# Mutating a minibinder against an AlpA family phage regulatory protein

The target is an AlpA family phage regulatory protein from Sutterellaceae.

Target sequence: MEKPAVIKGTLRTAKGTKRVEVPANWNAGRIALTVYQVAIITGMGVSTVWRRVKLDPEFSRPRVLSPQRTVWFSDEVAEWMNRAPVDFGKGEAFRDTVWRSFTNPRYREELLDYCIRTGVIKPERVEHFLNDIERYRFGSSPS

Starting minibinder sequence: MEAVEEGLRFYEENASRFSREQAIRYLKNLPARLFKAFQDLLEAGRASDSSYREFFELLFRIGERLDEAR

Predicted complex (target, then binder):
Amino acid sequence: MEKPAVIKGTLRTAKGTKRVEVPANWNAGRIALTVYQVAIITGMGVSTVWRRVKLDPEFSRPRVLSPQRTVWFSDEVAEWMNRAPVDFGKGEAFRDTVWRSFTNPRYREELLDYCIRTGVIKPERVEHFLNDIERYRFGSSPS
Amino acid sequence: MEAVEEGLRFYEENASRFSREQAIRYLKNLPARLFKAFQDLLEAGRASDSSYREFFELLFRIGERLDEAR
Repeated sequence: MEKPAVIKGTLRTAKGTKRVEVPANWNAGRIALTVYQVAIITGMGVSTVWRRVKLDPEFSRPRVLSPQRTVWFSDEVAEWMNRAPVDFGKGEAFRDTVWRSFTNPRYREELLDYCIRTGVIKPERVEHFLNDIERYRFGSSPS
Repeated sequence: MEAVEEGLRFYEENASRFSREQAIRYLKNLPARLFKAFQDLLEAGRASDSSYREFFELLFRIGERLDEAR
């Protein structure tokens, strides 16, 4: 029989939690998506979607289908997600370095050094930070 | 950090609907949100042991999903 044609996502907004239904086949063909649906399928917040419209010429352009209906076409959003990441400056390269260092224990010192230099971790919190890593790896179950 | 957990859960529940490149792009959007949220806690003086634990647990979990996607 007919299975559900949507999947559910959740956004945290200033007004609280918003549940959003996304077409299950968003990755096939062209479907008109709201900004909320775009946020869900891209892993971005709504404000970030608008910021990318303003600042990232490679991001899908919204279309006005009627005076009060602005949408993104799903195939354009999907294509943007499939492209090799465009460097948004040094921040994207940093995140890749952090992932490599964090998932590979031999790069852990590189991660810590970077976090201290960039101010993510204050020097006086370094010992606490290391203890949390140790407790996570050896003293806690993953949730 | 709740918004990041929600985003990660959405991916985990729907991973089969993402191509490899889409999964990587999606998952790479989450760390910036996580760092921002944690930095806000640090600047407000509200970071606790549980905040650090949650930060690392989410960061590890995102990394695991990214390793699986690559």

Every structure and binding outcome here is a computed prediction, not a measurement.

Step 1. Does mutating the binder's arginine 33 to glutamine and arginine 53 to tyrosine help or harm binding? It harms predicted binding greatly. Arg33, in helix 2, hydrogen-bonds to the backbone of target Gly43, while Arg53, in helix 3, sits near the like-charged target Arg135. Glutamine may be too short to keep that bond, but the variant has no reliable pose, and either mutation could be responsible.

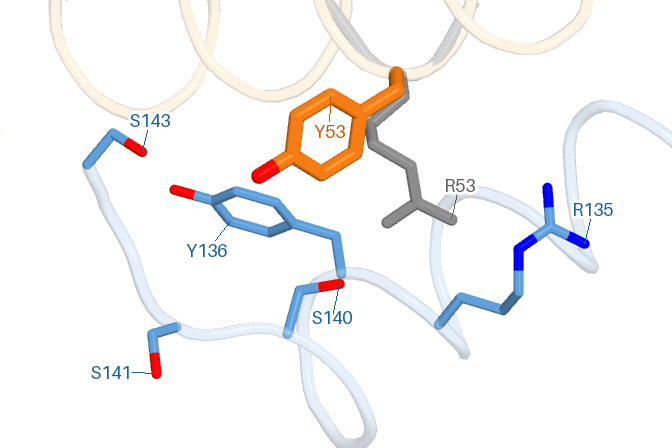
Arginine 53 to tyrosine, overlaid on the parent pose near target Arg135 and Tyr136, with the old side chain gray, the new one orange and target residues blue. In every panel, a dashed line is a polar contact in that particular model; the description keeps to bonds found in a majority of the models.

Step 2. With phenylalanine 55 to tyrosine and leucine 66 to isoleucine, does the binder hold on as well as before? Yes, just about as well, the model predicts. Both sit in helix 3. Phe55 has no consistent contact, whereas tyrosine, with its added hydroxyl, hydrogen-bonds to target Ser101 and the Thr97 backbone. Residue 66 trades target Trp99 for Lys90. The binder shifts and loses other packing, perhaps cancelling the gains, and neither mutation is kept.

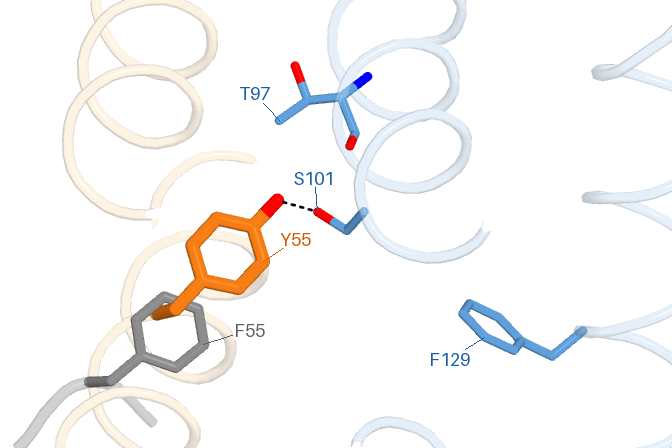
Phenylalanine 55 to tyrosine, with target Thr97, Ser101 and Phe129.

Step 3. Do proline 31 to phenylalanine and aspartate 49 to glutamate make a stronger binder or a weaker one? A stronger one, by prediction. The contacts do not explain it: Pro31 rests against target Trp99 and Asp49 grazes target His128 and Asp132, yet neither replacement has a consistent partner in the shifted pose. Removing a proline may steady helix 2, though the two effects cannot be separated. This variant becomes the parent sequence.

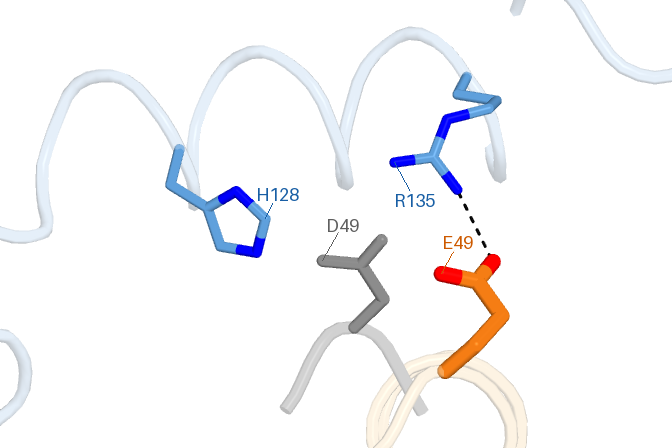
Aspartate 49 to glutamate, with target His128 and Arg135.

Step 4. Does arginine 17 to lysine help or harm? It does great harm to modelled binding. Arg17, in helix 1, lies against target Ile7 and Ala24 and hydrogen-bonds to the Ala24 backbone. With lysine, the binder shifts and this position keeps only its own backbone bond to target Asn27. The charge is unchanged, so arginine's reach and broad, flat tip probably matter.

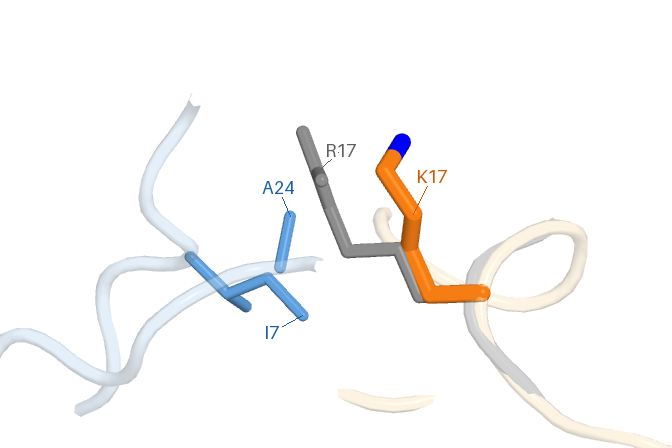
Arginine 17 to lysine, with target Ile7 and Ala24 and the parent overlaid on the new pose.

Step 5. Is the grip maintained after glutamate 2 to asparagine and arginine 53 to glutamate? No, it is predicted to be far weaker. Glu2, at the start of helix 1, forms a salt bridge with target Arg12 that neutral asparagine cannot make. Arg53 has no regular partner in this parent. The lost bridge is a plausible cause, but both mutations alter charge, and no dependable pose emerges to tell them apart.

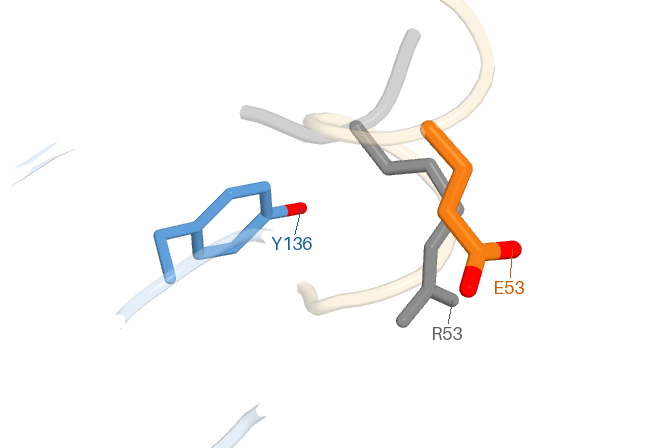
Arginine 53 to glutamate, with target Tyr136.

Step 6. Is the phenylalanine 18 to alanine variant stronger or weaker than the parent sequence? Much weaker, the model says. From the loop between helices 1 and 2, Phe18 nestles against target Trp26 and Met81. Alanine's methyl group cannot cover that hydrophobic surface, and the binder no longer docks convincingly. Since this mutation comes alone, it suggests that the ring is an anchor.

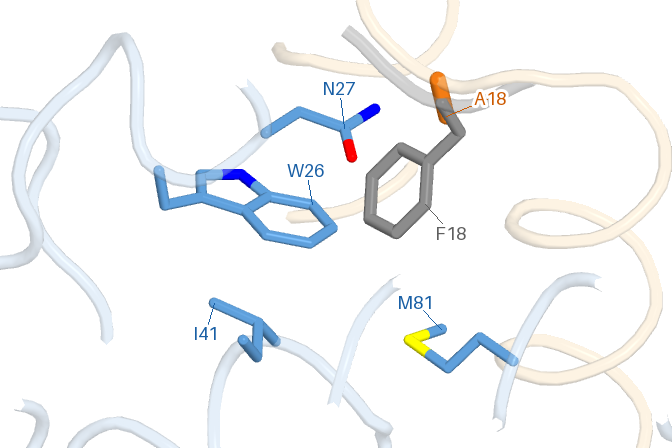
Phenylalanine 18 to alanine, overlaid on the parent pose by target Trp26 and Met81.

Step 7. Do glutamate 6 to arginine and phenylalanine 56 to glutamate help or harm? Predicted binding suffers badly. Glu6, in helix 1, touches target Thr10, and Phe56, in helix 3, leans on target Phe129. One mutation reverses a charge and the other puts an acid at a hydrophobic contact. Either could explain why the model cannot place the variant with confidence.

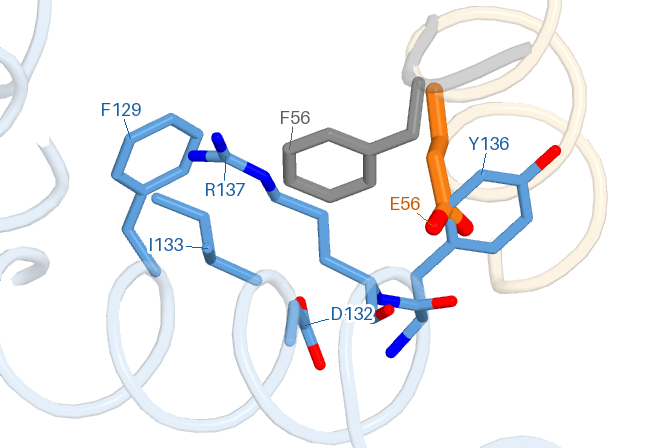
Phenylalanine 56 to glutamate, overlaid on the parent pose near target Phe129, Asp132 and Ile133.

Step 8. Does the binder hold on as well with phenylalanine 18 to serine and arginine 25 to leucine? No, its computed hold is far poorer. Arg25, in helix 2, lies along target Trp80, Met81 and Pro85, close to the positive target Arg52. The variant has no settled pose, but leucine need not be at fault: small, polar serine removes the same ring whose loss is so costly in step 6.

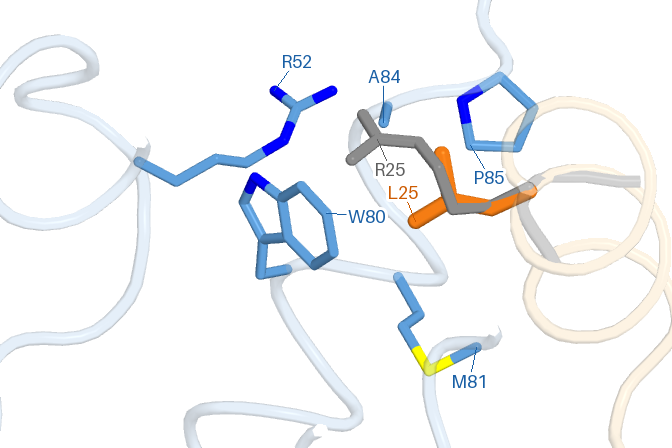
Arginine 25 to leucine, overlaid on the parent pose near target Arg52, Trp80 and Met81.

Step 9. Do arginine 20 to glutamate and phenylalanine 60 to tyrosine strengthen or weaken the binder? They are predicted to weaken it sharply. Position 20, in helix 2, has no stable target contact before or after. Tyr60, in helix 3, reaches target Trp99 where Phe60 has no firm partner, and the shifted binder also gains packing against target Tyr136. These added contacts leave the decline unexplained.

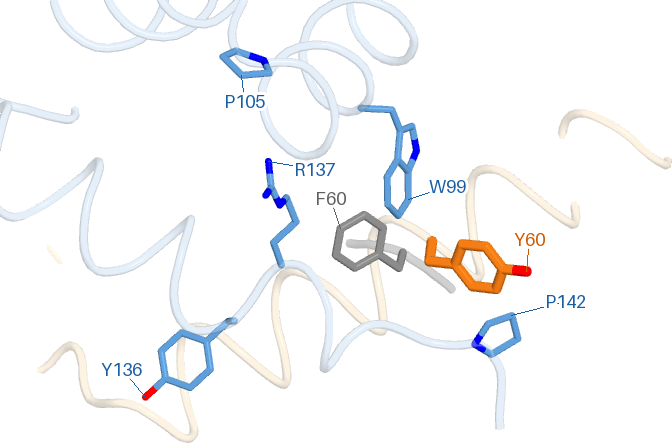
Phenylalanine 60 to tyrosine, with target Trp99, Tyr136 and Arg137.

Step 10. Does glutamate 21 to arginine help or harm? It helps, according to the model. Early in helix 2, Glu21 rests on target Asn82. Arginine keeps that contact and adds a hydrogen bond to the backbone of target Ala84. Its long side chain can donate to a carbonyl oxygen, which glutamate cannot, and that likely explains the gain. Arg21 joins the parent sequence.

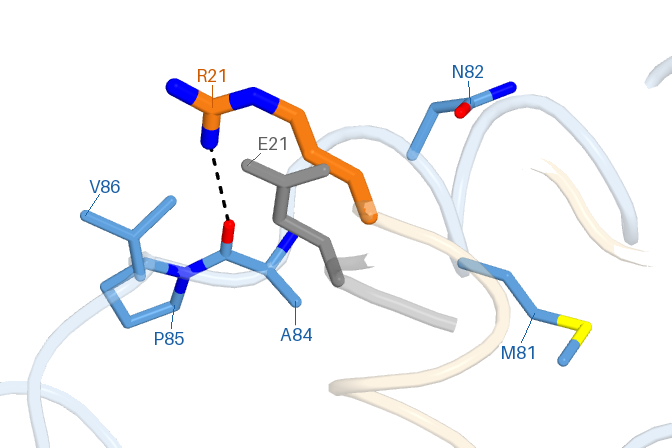
Glutamate 21 to arginine, with target Asn82 and Ala84.

Step 11. Does the hold survive asparagine 29 to aspartate and alanine 32 to arginine? No, predicted binding falls steeply and the pose becomes uncertain. In helix 2, Asn29 hydrogen-bonds to the backbone of target Thr42 and touches target Met44, while Ala32 has no lasting contact. Aspartate lacks asparagine's donor group, and arginine adds bulk nearby, so either may disturb the fit.

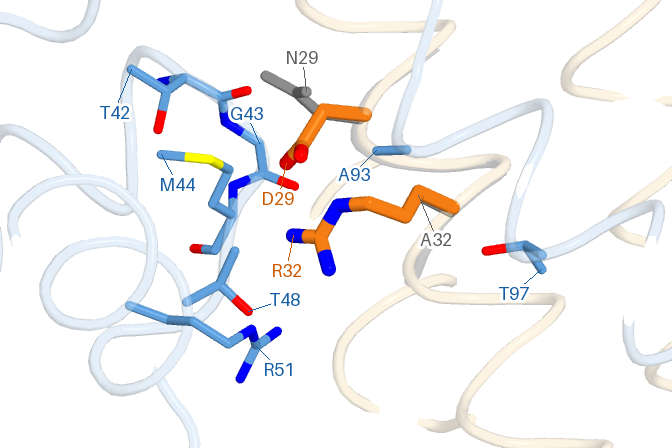
Asparagine 29 to aspartate and alanine 32 to arginine, overlaid on the parent pose near target Thr42, Gly43 and Met44.

Step 12. Is leucine 42 to arginine a stronger binder or a weaker one? Neither, as the two are predicted to bind about equally. Leu42, late in helix 2, has no consistent contact in this parent, and arginine only brushes target Thr118. The position seems peripheral enough to tolerate a charge. The parent sequence keeps leucine.

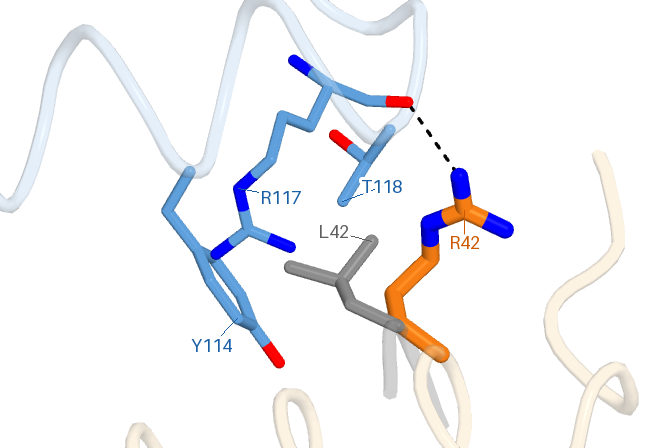
Leucine 42 to arginine, with target Tyr114, Arg117 and Thr118 and the parent overlaid on the new pose.

Step 13. Does arginine 25 to isoleucine help or harm? Neither, really, in the model. Here Arg25 hydrogen-bonds to the backbone of target Trp80 and lies against Trp80, Met81 and Ala84. Isoleucine gives up the bond and the Met81 contact, but also removes a positive charge near target Arg52. These effects may balance, and the mutation is not carried forward.

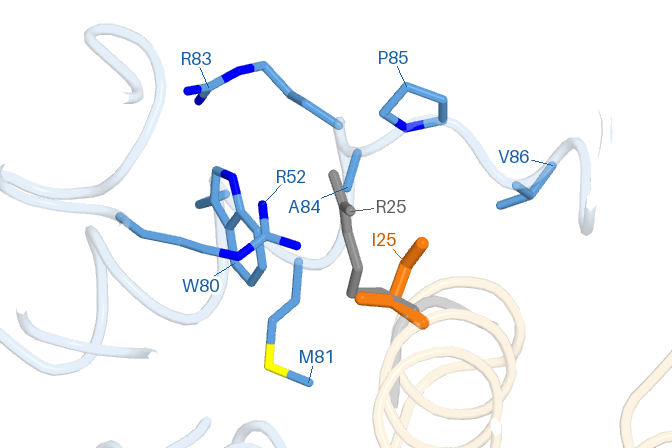
Arginine 25 to isoleucine, with target Arg52, Trp80, Met81 and Ala84.

Step 14. Does serine 19 to glycine hold on as well as the parent sequence? Yes, its predicted binding is much the same. Glycine drops this loop residue's hydrogen bond to target Asn82, and neighboring Phe18 loses touch with target Met81, while binder Tyr52 picks up target His128. The serine's bond appears dispensable, but with no gain, Ser19 stays.

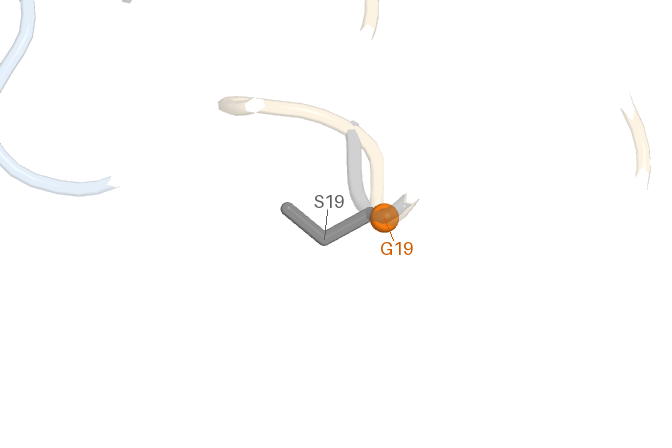
Serine 19 to glycine, with the parent overlaid on the new pose and no target residue close enough to draw.

Step 15. Do serine 19 to arginine and phenylalanine 56 to leucine give a stronger or a weaker binder? A far weaker one is predicted, without a trustworthy pose. In the current parent, Phe56 sits against target Cys115 and Val120. Since Ser19's bond to target Asn82 looks expendable, the likelier causes are arginine crowding the loop or leucine failing to fill the ring's space.

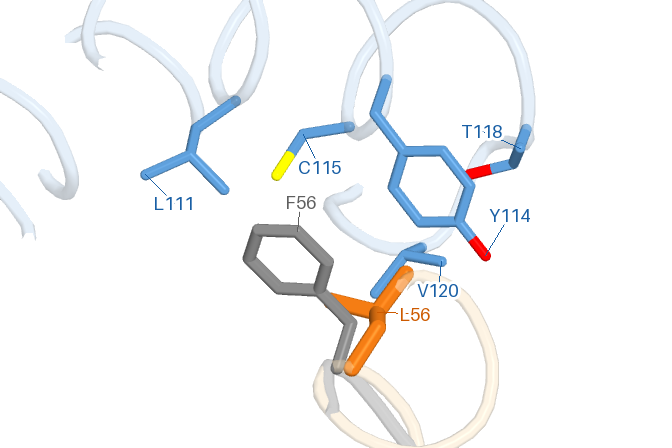
Phenylalanine 56 to leucine, overlaid on the parent pose near target Cys115 and Val120.

Step 16. Do phenylalanine 10 to histidine and phenylalanine 56 to glutamine help or harm? They harm computed binding severely. Phe10, in helix 1, covers target Ile7, Lys8, Gly9 and Ile40, and Phe56 again meets target Cys115 and Val120. Both mutations make a hydrophobic contact more polar, which may be why no convincing complex forms, though neither is tested alone.

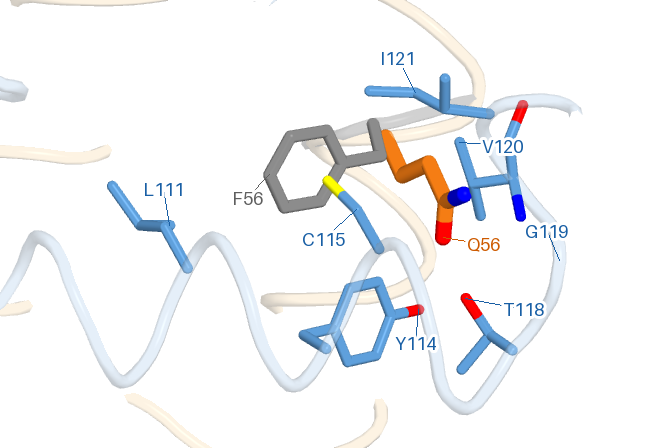
Phenylalanine 56 to glutamine, overlaid on the parent pose near target Cys115, Val120 and Ile121.

Step 17. With phenylalanine 10 to isoleucine and arginine 25 to phenylalanine, does the binder hold on as well? Yes, and the model expects it to hold better. Ile10 stays hydrophobic and keeps target Gly9 and Ile40, letting go of Ile7 and Lys8. Phe25 loses arginine's hydrogen bond but covers target Trp80, Met81 and Ala84 without a charge near target Arg52. As the pose shifts, binder Glu6 and Arg33 gain hydrogen bonds to target Thr10 and Gly43 respectively, while Arg17 loses its bond to target Ala24. The credit belongs to the pair, and both are kept.

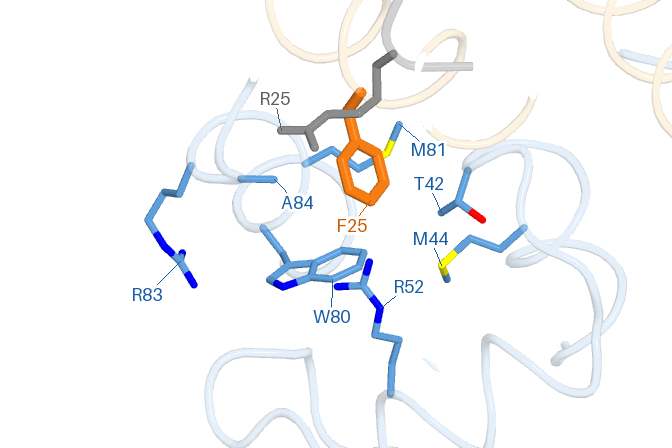
Arginine 25 to phenylalanine, with target Arg52, Trp80, Met81 and Ala84.

The best design carries Ile10, Arg21, Phe25, Phe31 and Glu49. It has a confidently modelled interface and is predicted to bind far better than the starting sequence.

Final sequence: MEAVEEGLRIYEENASRFSRRQAIFYLKNLFARLFKAFQDLLEAGRASESSYREFFELLFRIGERLDEAR

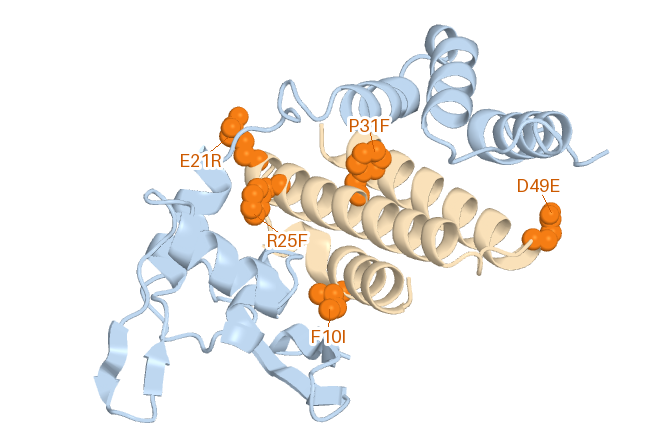
The final complex, with the target pale blue, the binder pale orange and the mutated side chains as orange spheres.

So what does this target want? The predictions favor a binder with arginine at 17 beside target Ala24, a large hydrophobic ring at 18 against target Trp26, and arginine at 21 reaching the target Ala84 backbone. Single mutations support each of these.

Paired mutations offer looser support for hydrophobic side chains at 10, against target Ile40, and at 25, over target Trp80 and Met81. The final model also shows binder Phe31 nestled among target Phe88, Val98, Trp99 and Phe102, binder Phe56 against target Phe129 and Ile133, and binder Asn29 and Arg33 bonding to the target backbone at Thr42 and Gly43. Positions 19 and 42 look more forgiving, accepting glycine and arginine respectively.

The predictions argue against shrinking Phe18 or treating lysine as a stand-in for Arg17. They also counsel caution about polar residues at 10 and about replacing Asn29, Arg53 or Phe56, although those losses all come with a second mutation.